Designing a nanobody against a Sphingomonadaceae response regulator

The starting design is a 118-residue nanobody that sits against helices, strands and loops of its target, a response regulator from Sphingomonadaceae. All structures and binding effects here are computed, and none has been measured.

Target sequence: MGRSLVGQYILIVEDEYFIAADLARALEAEGATILGPFCDLVLAMKAARENHIDLALLDVNLNGEHCYSVAELLEDRAVPFLFLTGYDRATLPERFRSVPRLTKPFSTGAVLREIGQLVVD

Starting nanobody: EVQLQESGGGLVQAGGSLRLSCAASGSVSGIFIMGWYRQAPGKQREVVAVIFSYGNTKYVDSVKGRFTISRDNAKNTVYLQMNSLKPEDTAVYYCNVKKILRGSEDEWGKGTLVTVSS

Co-folded model of the target and the binder:
Amino acid sequence: MGRSLVGQYILIVEDEYFIAADLARALEAEGATILGPFCDLVLAMKAARENHIDLALLDVNLNGEHCYSVAELLEDRAVPFLFLTGYDRATLPERFRSVPRLTKPFSTGAVLREIGQLVVD
Amino acid sequence: EVQLQESGGGLVQAGGSLRLSCAASGSVSGIFIMGWYRQAPGKQREVVAVIFSYGNTKYVDSVKGRFTISRDNAKNTVYLQMNSLKPEDTAVYYCNVKKILRGSEDEWGKGTLVTVSS
Repeated sequence: MGRSLVGQYILIVEDEYFIAADLARALEAEGATILGPFCDLVLAMKAARENHIDLALLDVNLNGEHCYSVAELLEDRAVPFLFLTGYDRATLPERFRSVPRLTKPFSTGAVLREIGQLVVD
Repeated sequence: EVQLQESGGGLVQAGGSLRLSCAASGSVSGIFIMGWYRQAPGKQREVVAVIFSYGNTKYVDSVKGRFTISRDNAKNTVYLQMNSLKPEDTAVYYCNVKKILRGSEDEWGKGTLVTVSS
């Protein structure tokens, strides 16, 4: 069992229950402490403002809204983040176009490798 | 482990310019954010500028328009061009990197002193 995320706080912003639970479970198995998962933009913004965060995973579409205000806040706090996308590979605004994306659904046993492979370039 | 080597600090007159450099070596895979922080005597360390792997930048308000952060990904090096320097910019400047998946604490350089005289 991997423990490479012990001591790390990971914010998850995702409105799809099973996806959020699978992601949280995979990261917790690696020792992470999960903030959320949050399905509400207001609560996600509050959590992003008020907590220590080592990494944030942000769904591009959250209940018909975009998570870009959370991303901007995380940039202001110099917190690493990446976007979660579905199969349709949603179009991102120019300022976030090259931000790493993790494609749903997630492989429970390989999620750390998948995330690590996204920061290439 | 990431090793950070800062350079470019020194003494400069108000209105002058300096360029800081910070080269990262060692375990440089996965560096997501590179940045510059500064600490004046008796004050808390504050962010000056950060640059993300995707190119976005953020600056503290007091340096906007005067300082420019940039990075050379091939060299794993971040730069801070400091123009129109003021005495209040006097501080030890620290390089910092943050990786998307940390195996350890945030990596910091040893710092380089910038002194701006009137």

Residues are numbered sequentially along each chain, without an antibody numbering scheme. The nanobody's CDR1 loop lies over target residues Ala78 to Pro80. CDR2 faces the target's acidic Glu75 and Asp76, while CDR3 reaches a hydrophobic patch around its Leu55, Ile115 and Val119. Each trial changes the parent sequence, meaning the best nanobody so far.

Trial 1. Phenylalanine 32, which rests on the target's Pro80 and Pro100, is changed to tryptophan. Computed binding drops sharply, and the model finds no reliable placement for the nanobody. The larger double ring may not fit between the two prolines.

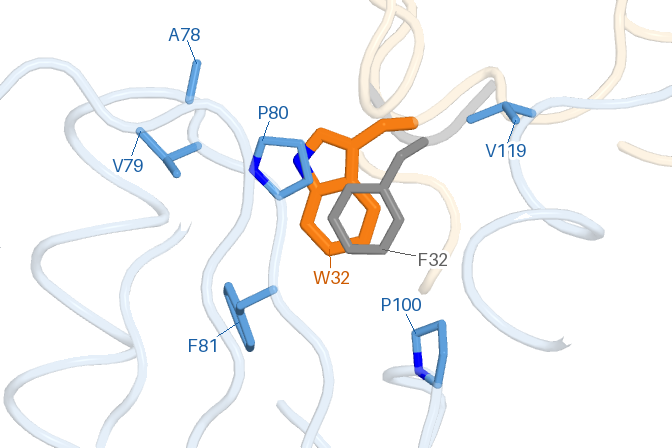
Phenylalanine 32 to tryptophan near target Pro80 and Pro100, with the old side chain gray, the new one orange and target residues blue. These views use one predicted model apiece and draw its polar contacts as dashes; the text goes by what most predictions agree on, which may be fewer bonds.

Trial 2. Two changes come together: isoleucine 33 to arginine and isoleucine 100 to tyrosine. The first isoleucine touches target Ala78, Val79 and Pro80, and the second Leu55, Leu82 and Val119. The variant ranks far worse, with no dependable pose. Both changes bring bigger, more polar groups to nonpolar surfaces, so either could be responsible.

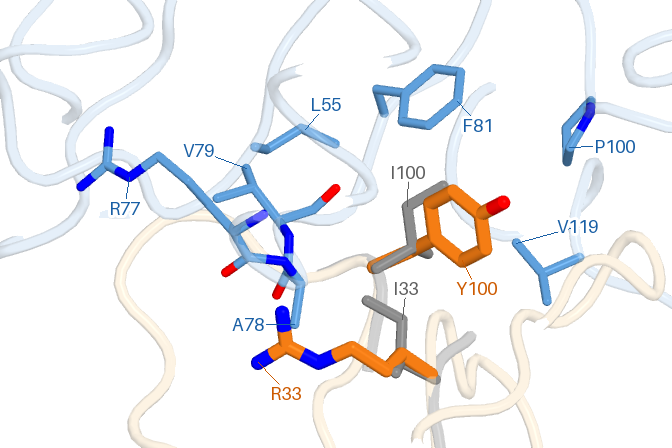
Isoleucine 33 to arginine and isoleucine 100 to tyrosine, overlaid on the parent's pose by target Leu55, Ala78, Val79 and Val119.

Trial 3. Asparagine 56 hydrogen bonds to the target's Glu75 and the backbone of its Arg95. Changing it to aspartate makes the nanobody much less likely to bind, by the model, and leaves its position uncertain. Aspartate lacks the amide's hydrogen bond donor and would probably repel Glu75.

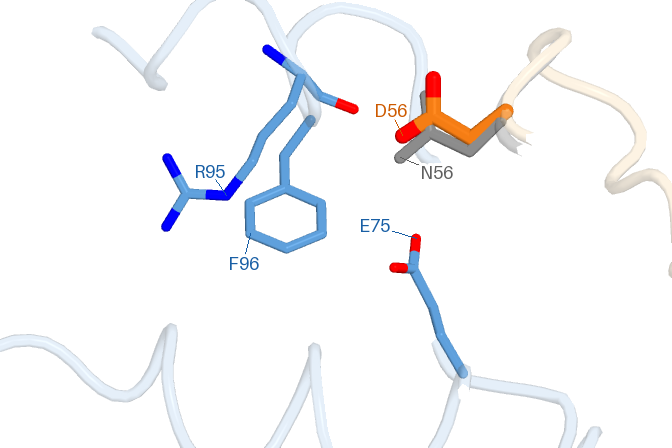
Asparagine 56 to aspartate, overlaid on the parent's pose by target Glu75 and Arg95.

Trial 4. The change is isoleucine 33 to threonine, at the contact with target Ala78, Val79 and Pro80. Computed binding goes down steeply, and no clear pose emerges. Threonine keeps the branched shape but is smaller and polar, which suggests that this spot needs isoleucine's hydrophobic bulk.

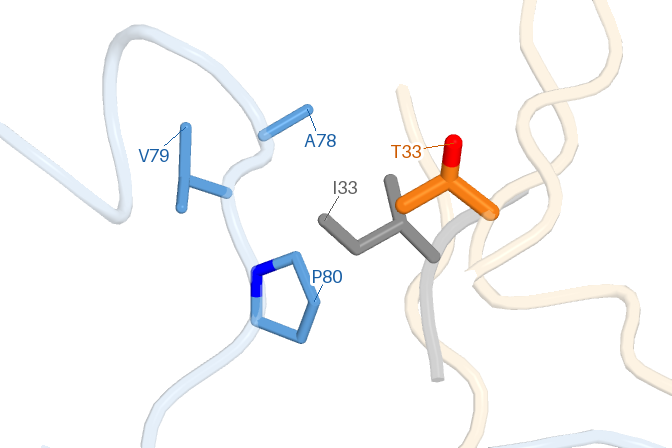
Isoleucine 33 to threonine beside target Ala78, Val79 and Pro80.

Trial 5. Glycine 30 to aspartate is paired with isoleucine 33 to alanine. The glycine only grazes target Val119, while the isoleucine covers Ala78 to Pro80. This pair ranks far worse and cannot be placed reliably. Lost packing at position 33 would agree with the threonine result, though the new charge may also contribute.

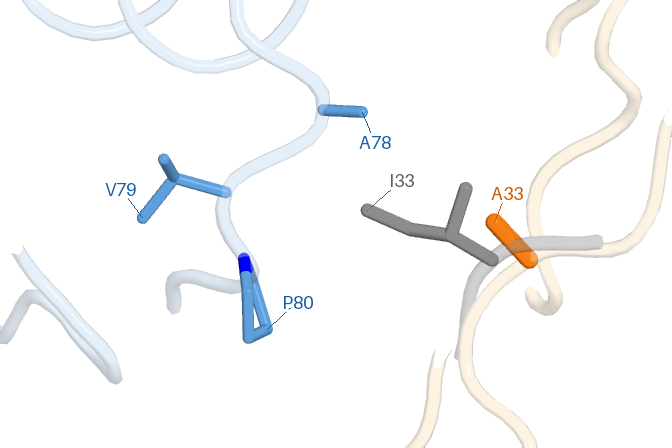
Isoleucine 33 to alanine beside target Ala78, Val79 and Pro80.

Trial 6. This trial changes isoleucine 100 to phenylalanine and aspartate 106 to glutamate. The isoleucine lies against target Leu55, Leu82 and Val119, and the aspartate has no lasting contact. By the model, the result is far less likely to bind, and its pose is unresolved. A rigid ring crowding the hydrophobic patch seems the likelier cause, but the changes are not tested separately.

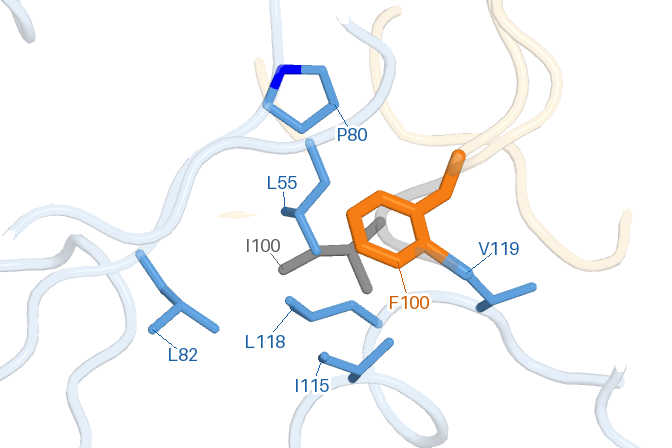
Isoleucine 100 to phenylalanine among target Leu55, Leu82 and Val119.

Trial 7. Lysine 58, which leans on target Glu75 and forms salt bridges with Glu75 and Asp76, is changed to glycine. Computed binding goes up greatly, and this variant becomes the parent sequence. The glycine hardly meets either acid, but contacts appear elsewhere: nanobody Phe32 reaches target Val119, Val50 meets Ala78, and Phe52 meets Val79. Removing the long side chain may let the nanobody settle closer, gaining more from packing than the exposed salt bridges supplied.

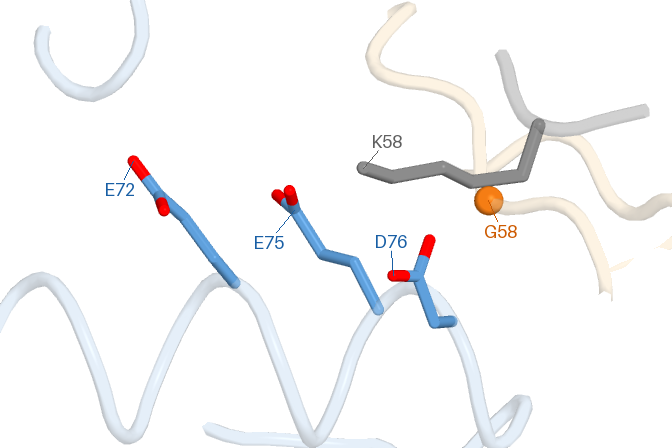
Lysine 58 to glycine near target Glu72, Glu75 and Asp76.

Trial 8. The changes are glycine 58 to lysine and aspartate 106 to asparagine. The glycine skims target Glu75 and Asp76, and the aspartate makes no steady contact. The variant ranks worse. Lysine again touches Glu75 and pairs with Asp76, while the asparagine stays off the target. Nanobody Phe32 trades target Val119 for Phe81, Tyr54 trades Pro100 for packing on Glu75, and Phe52 loses Val79. This fits the idea that lysine disturbs the packing, although the second change could play a part.

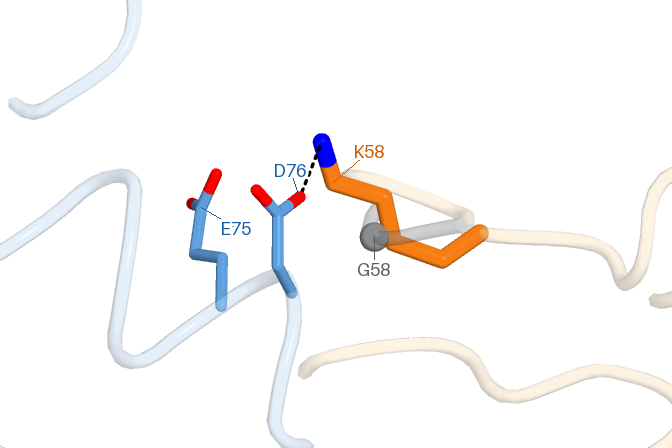
Glycine 58 to lysine beside target Glu75 and Asp76.

Trial 9. Phenylalanine 52 to arginine comes with threonine 57 to histidine. The ring presses on target Glu75 and Val79, while the threonine just brushes Glu75 and Arg95. Computed binding falls a long way, with no trustworthy pose. Arginine's attraction to Glu75 may not repay the lost aromatic packing, though the histidine's share is unknown.

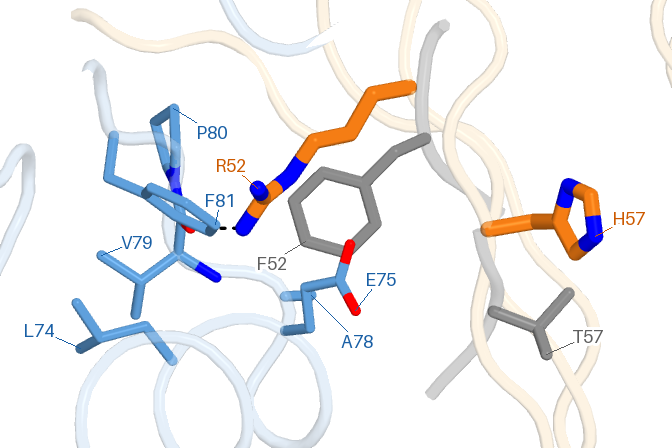
Phenylalanine 52 to arginine and threonine 57 to histidine, with target Glu75, Val79 and Phe81.

Trial 10. Tyrosine 54 hydrogen bonds to target Glu75 and lies along Ser98, Val99 and Pro100. With a change to arginine, the nanobody ranks much worse and has no settled position. Arginine could also donate a hydrogen bond, but its flexible chain is probably a poor substitute for a ring against this loop.

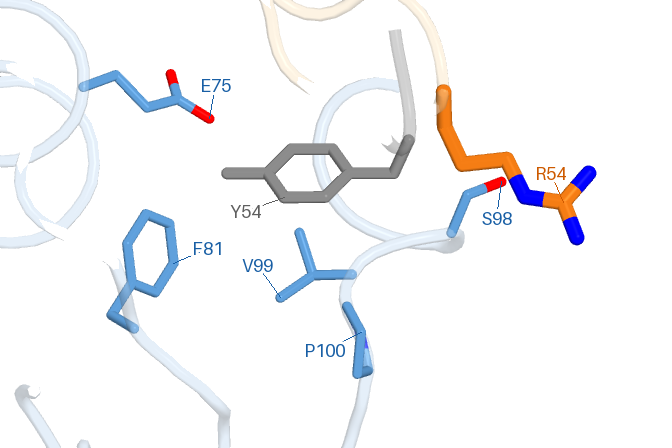
Tyrosine 54 to arginine, overlaid on the parent's pose by target Glu75, Ser98, Val99 and Pro100.

Trial 11. Next come valine 50 to glutamate and leucine 101 to isoleucine, at residues touching target Ala78 and Ile115 respectively. The model rates this variant far less likely to bind and cannot place it with confidence. Glutamate would bring negative charge to a nonpolar contact near the target's acids, while isoleucine's different branching could also spoil the fit.

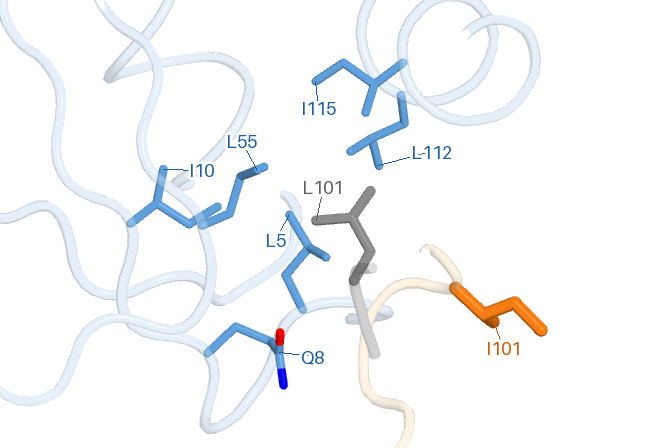
Leucine 101 to isoleucine, overlaid on the parent's pose by target Leu5, Leu55, Leu112 and Ile115.

Trial 12. Phenylalanine 32 to aspartate is combined with phenylalanine 52 to leucine. The first ring contacts target Pro80, Pro100 and Val119, and the second Glu75 and Val79. Down goes computed binding, by a wide margin, and the pose is uncertain. Both rings are gone and a charge faces nonpolar residues, so there is more than one plausible cause.

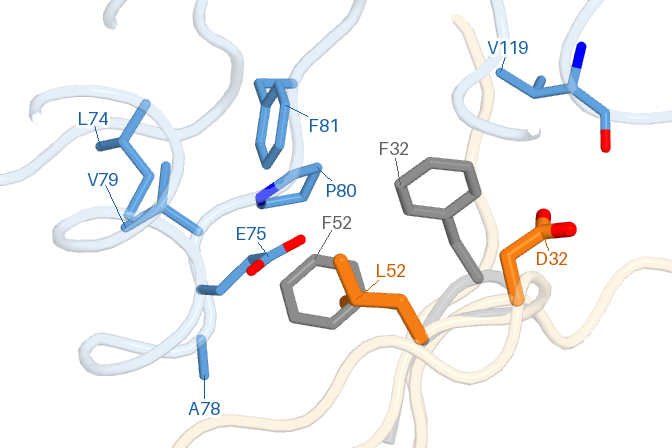
Phenylalanine 32 to aspartate and phenylalanine 52 to leucine, overlaid on the parent's pose by target Glu75, Val79, Pro80 and Val119.

Trial 13. The changes are phenylalanine 32 to tyrosine and arginine 102 to threonine. In the parent sequence, the ring touches target Pro80, Pro100 and Val119, and the arginine hydrogen bonds to the backbone of Val6. The variant ranks better and becomes the parent sequence. Tyrosine keeps the ring's contacts, adds target Leu82 and hydrogen bonds to the backbone of Phe81, while threonine only grazes Ser4. Nanobody Phe52 also gains target Phe81, and Leu101 gains Leu5. The new hydroxyl plausibly anchors the ring, but the improvement belongs to the pair.

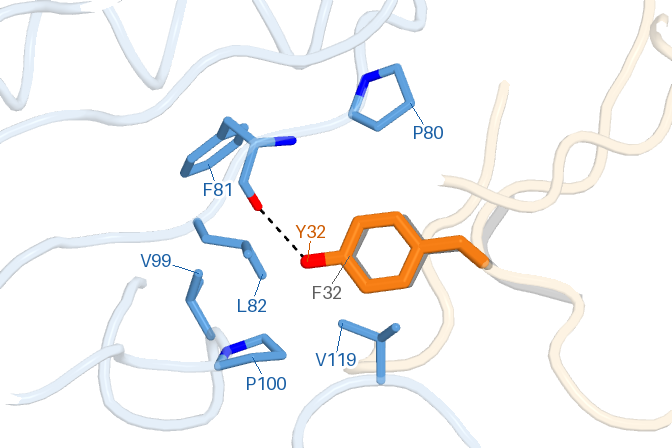
Phenylalanine 32 to tyrosine among target Pro80, Phe81, Leu82, Pro100 and Val119.

Trial 14. Tyrosine 32 to phenylalanine accompanies isoleucine 100 to methionine. The tyrosine holds the bond to target Phe81 and its surrounding packing, and the isoleucine sits on Leu55, Pro80 and Val119. Computed binding goes down heavily. The phenylalanine keeps only the two prolines, and methionine brushes the hydrophobic patch without packing firmly. Nanobody Phe52 loses target Phe81, and Leu101 loses Leu112. The missing hydroxyl and the more flexible methionine may both loosen the interface.

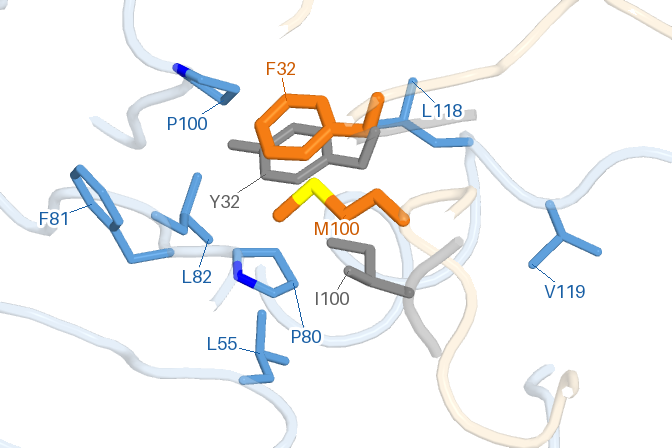
Tyrosine 32 to phenylalanine and isoleucine 100 to methionine, with target Leu55, Pro80, Phe81 and Val119.

Trial 15. Threonine 57, in faint contact with target Glu75, is changed to arginine. The design ranks about the same, so the parent sequence keeps threonine. Arginine only skirts target Glu75 and Asp76, probably staying too exposed to solvent for its charge to matter.

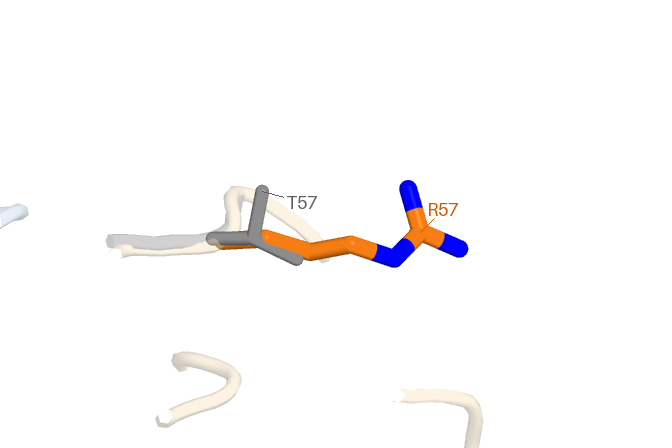
Threonine 57 to arginine, with no target residue near enough to be drawn.

Trial 16. Tyrosine 54 to valine is made along with isoleucine 100 to threonine. The tyrosine links target Glu75 with Ser98 to Pro100, and the isoleucine meets Leu55, Pro80 and Val119. This nanobody is much less likely to bind, by the model, and lacks a convincing pose. Both replacements are smaller, and either could leave its patch poorly covered.

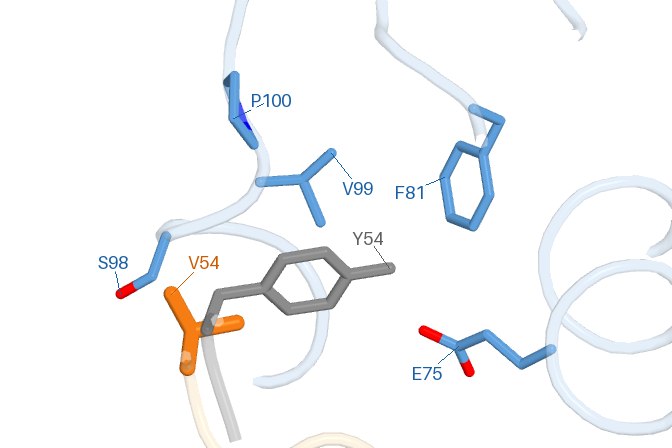
Tyrosine 54 to valine, overlaid on the parent's pose by target Glu75, Ser98, Val99 and Pro100.

Trial 17. The change is tyrosine 54 to serine, again where the side chain bonds to target Glu75 and lines Ser98 to Pro100. It ranks far worse, with no reliable placement. Serine keeps a hydroxyl but presumably cannot reach Glu75 or cover the loop. Together with the arginine and valine variants, this suggests that the site needs the whole tyrosine.

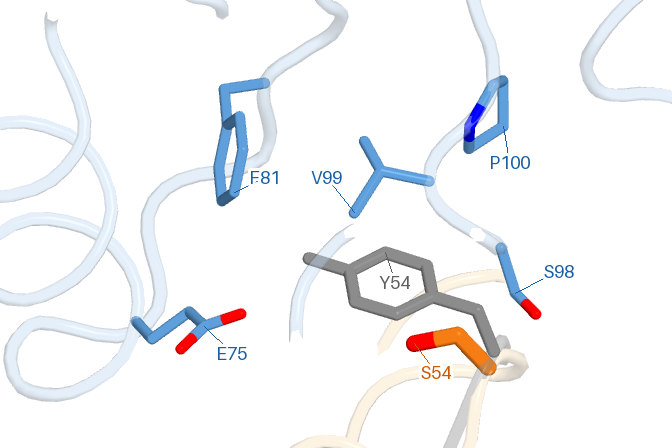
Tyrosine 54 to serine, overlaid on the parent's pose by target Glu75, Ser98, Val99 and Pro100.

The best design comes from trial 13 and carries lysine 58 to glycine, phenylalanine 32 to tyrosine and arginine 102 to threonine. It ranks far better than the start, and its interface is predicted with confidence.

Final nanobody: EVQLQESGGGLVQAGGSLRLSCAASGSVSGIYIMGWYRQAPGKQREVVAVIFSYGNTGYVDSVKGRFTISRDNAKNTVYLQMNSLKPEDTAVYYCNVKKILTGSEDEWGKGTLVTVSS

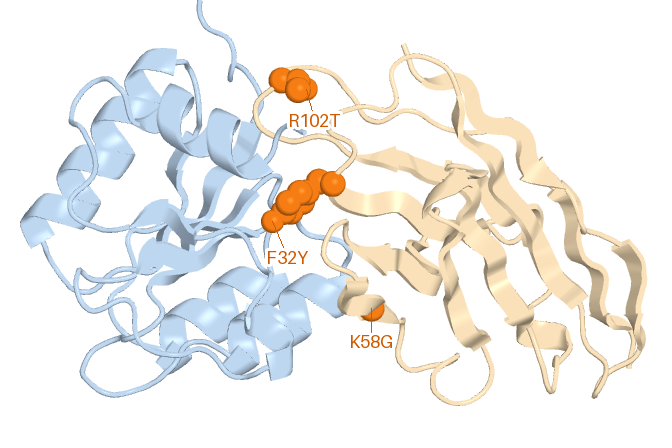
The final complex, with the target pale blue, the nanobody pale orange and side chains that differ from the start as orange spheres.

The predictions favor close hydrophobic packing secured by well-placed hydrogen bonds. Around target Ala78 to Leu82, that means isoleucine at nanobody position 33, supported by Val50, Phe52 and Lys98, and a single ring at 32, with tyrosine able to bond to the target backbone. Nanobody Ile100 and Leu101 suit the patch around target Leu55, Ile115 and Val119, although neither is changed on its own.

At target Glu75, the predictions favor neutral hydrogen bond donors, namely nanobody Tyr54 and Asn56, with glycine leaving room at 58. Target Asp76 meets the nanobody's Tyr59 backbone and Lys64, despite the like charge of its nearby Asp61. The changes to avoid are tryptophan at 32, a smaller or polar residue at 33, loss of the tyrosine at 54 and negative charge at 56. Positive charge beside the target's acids brings no predicted gain at 54, 57 or 58, where fit appears to matter more than charge pairing.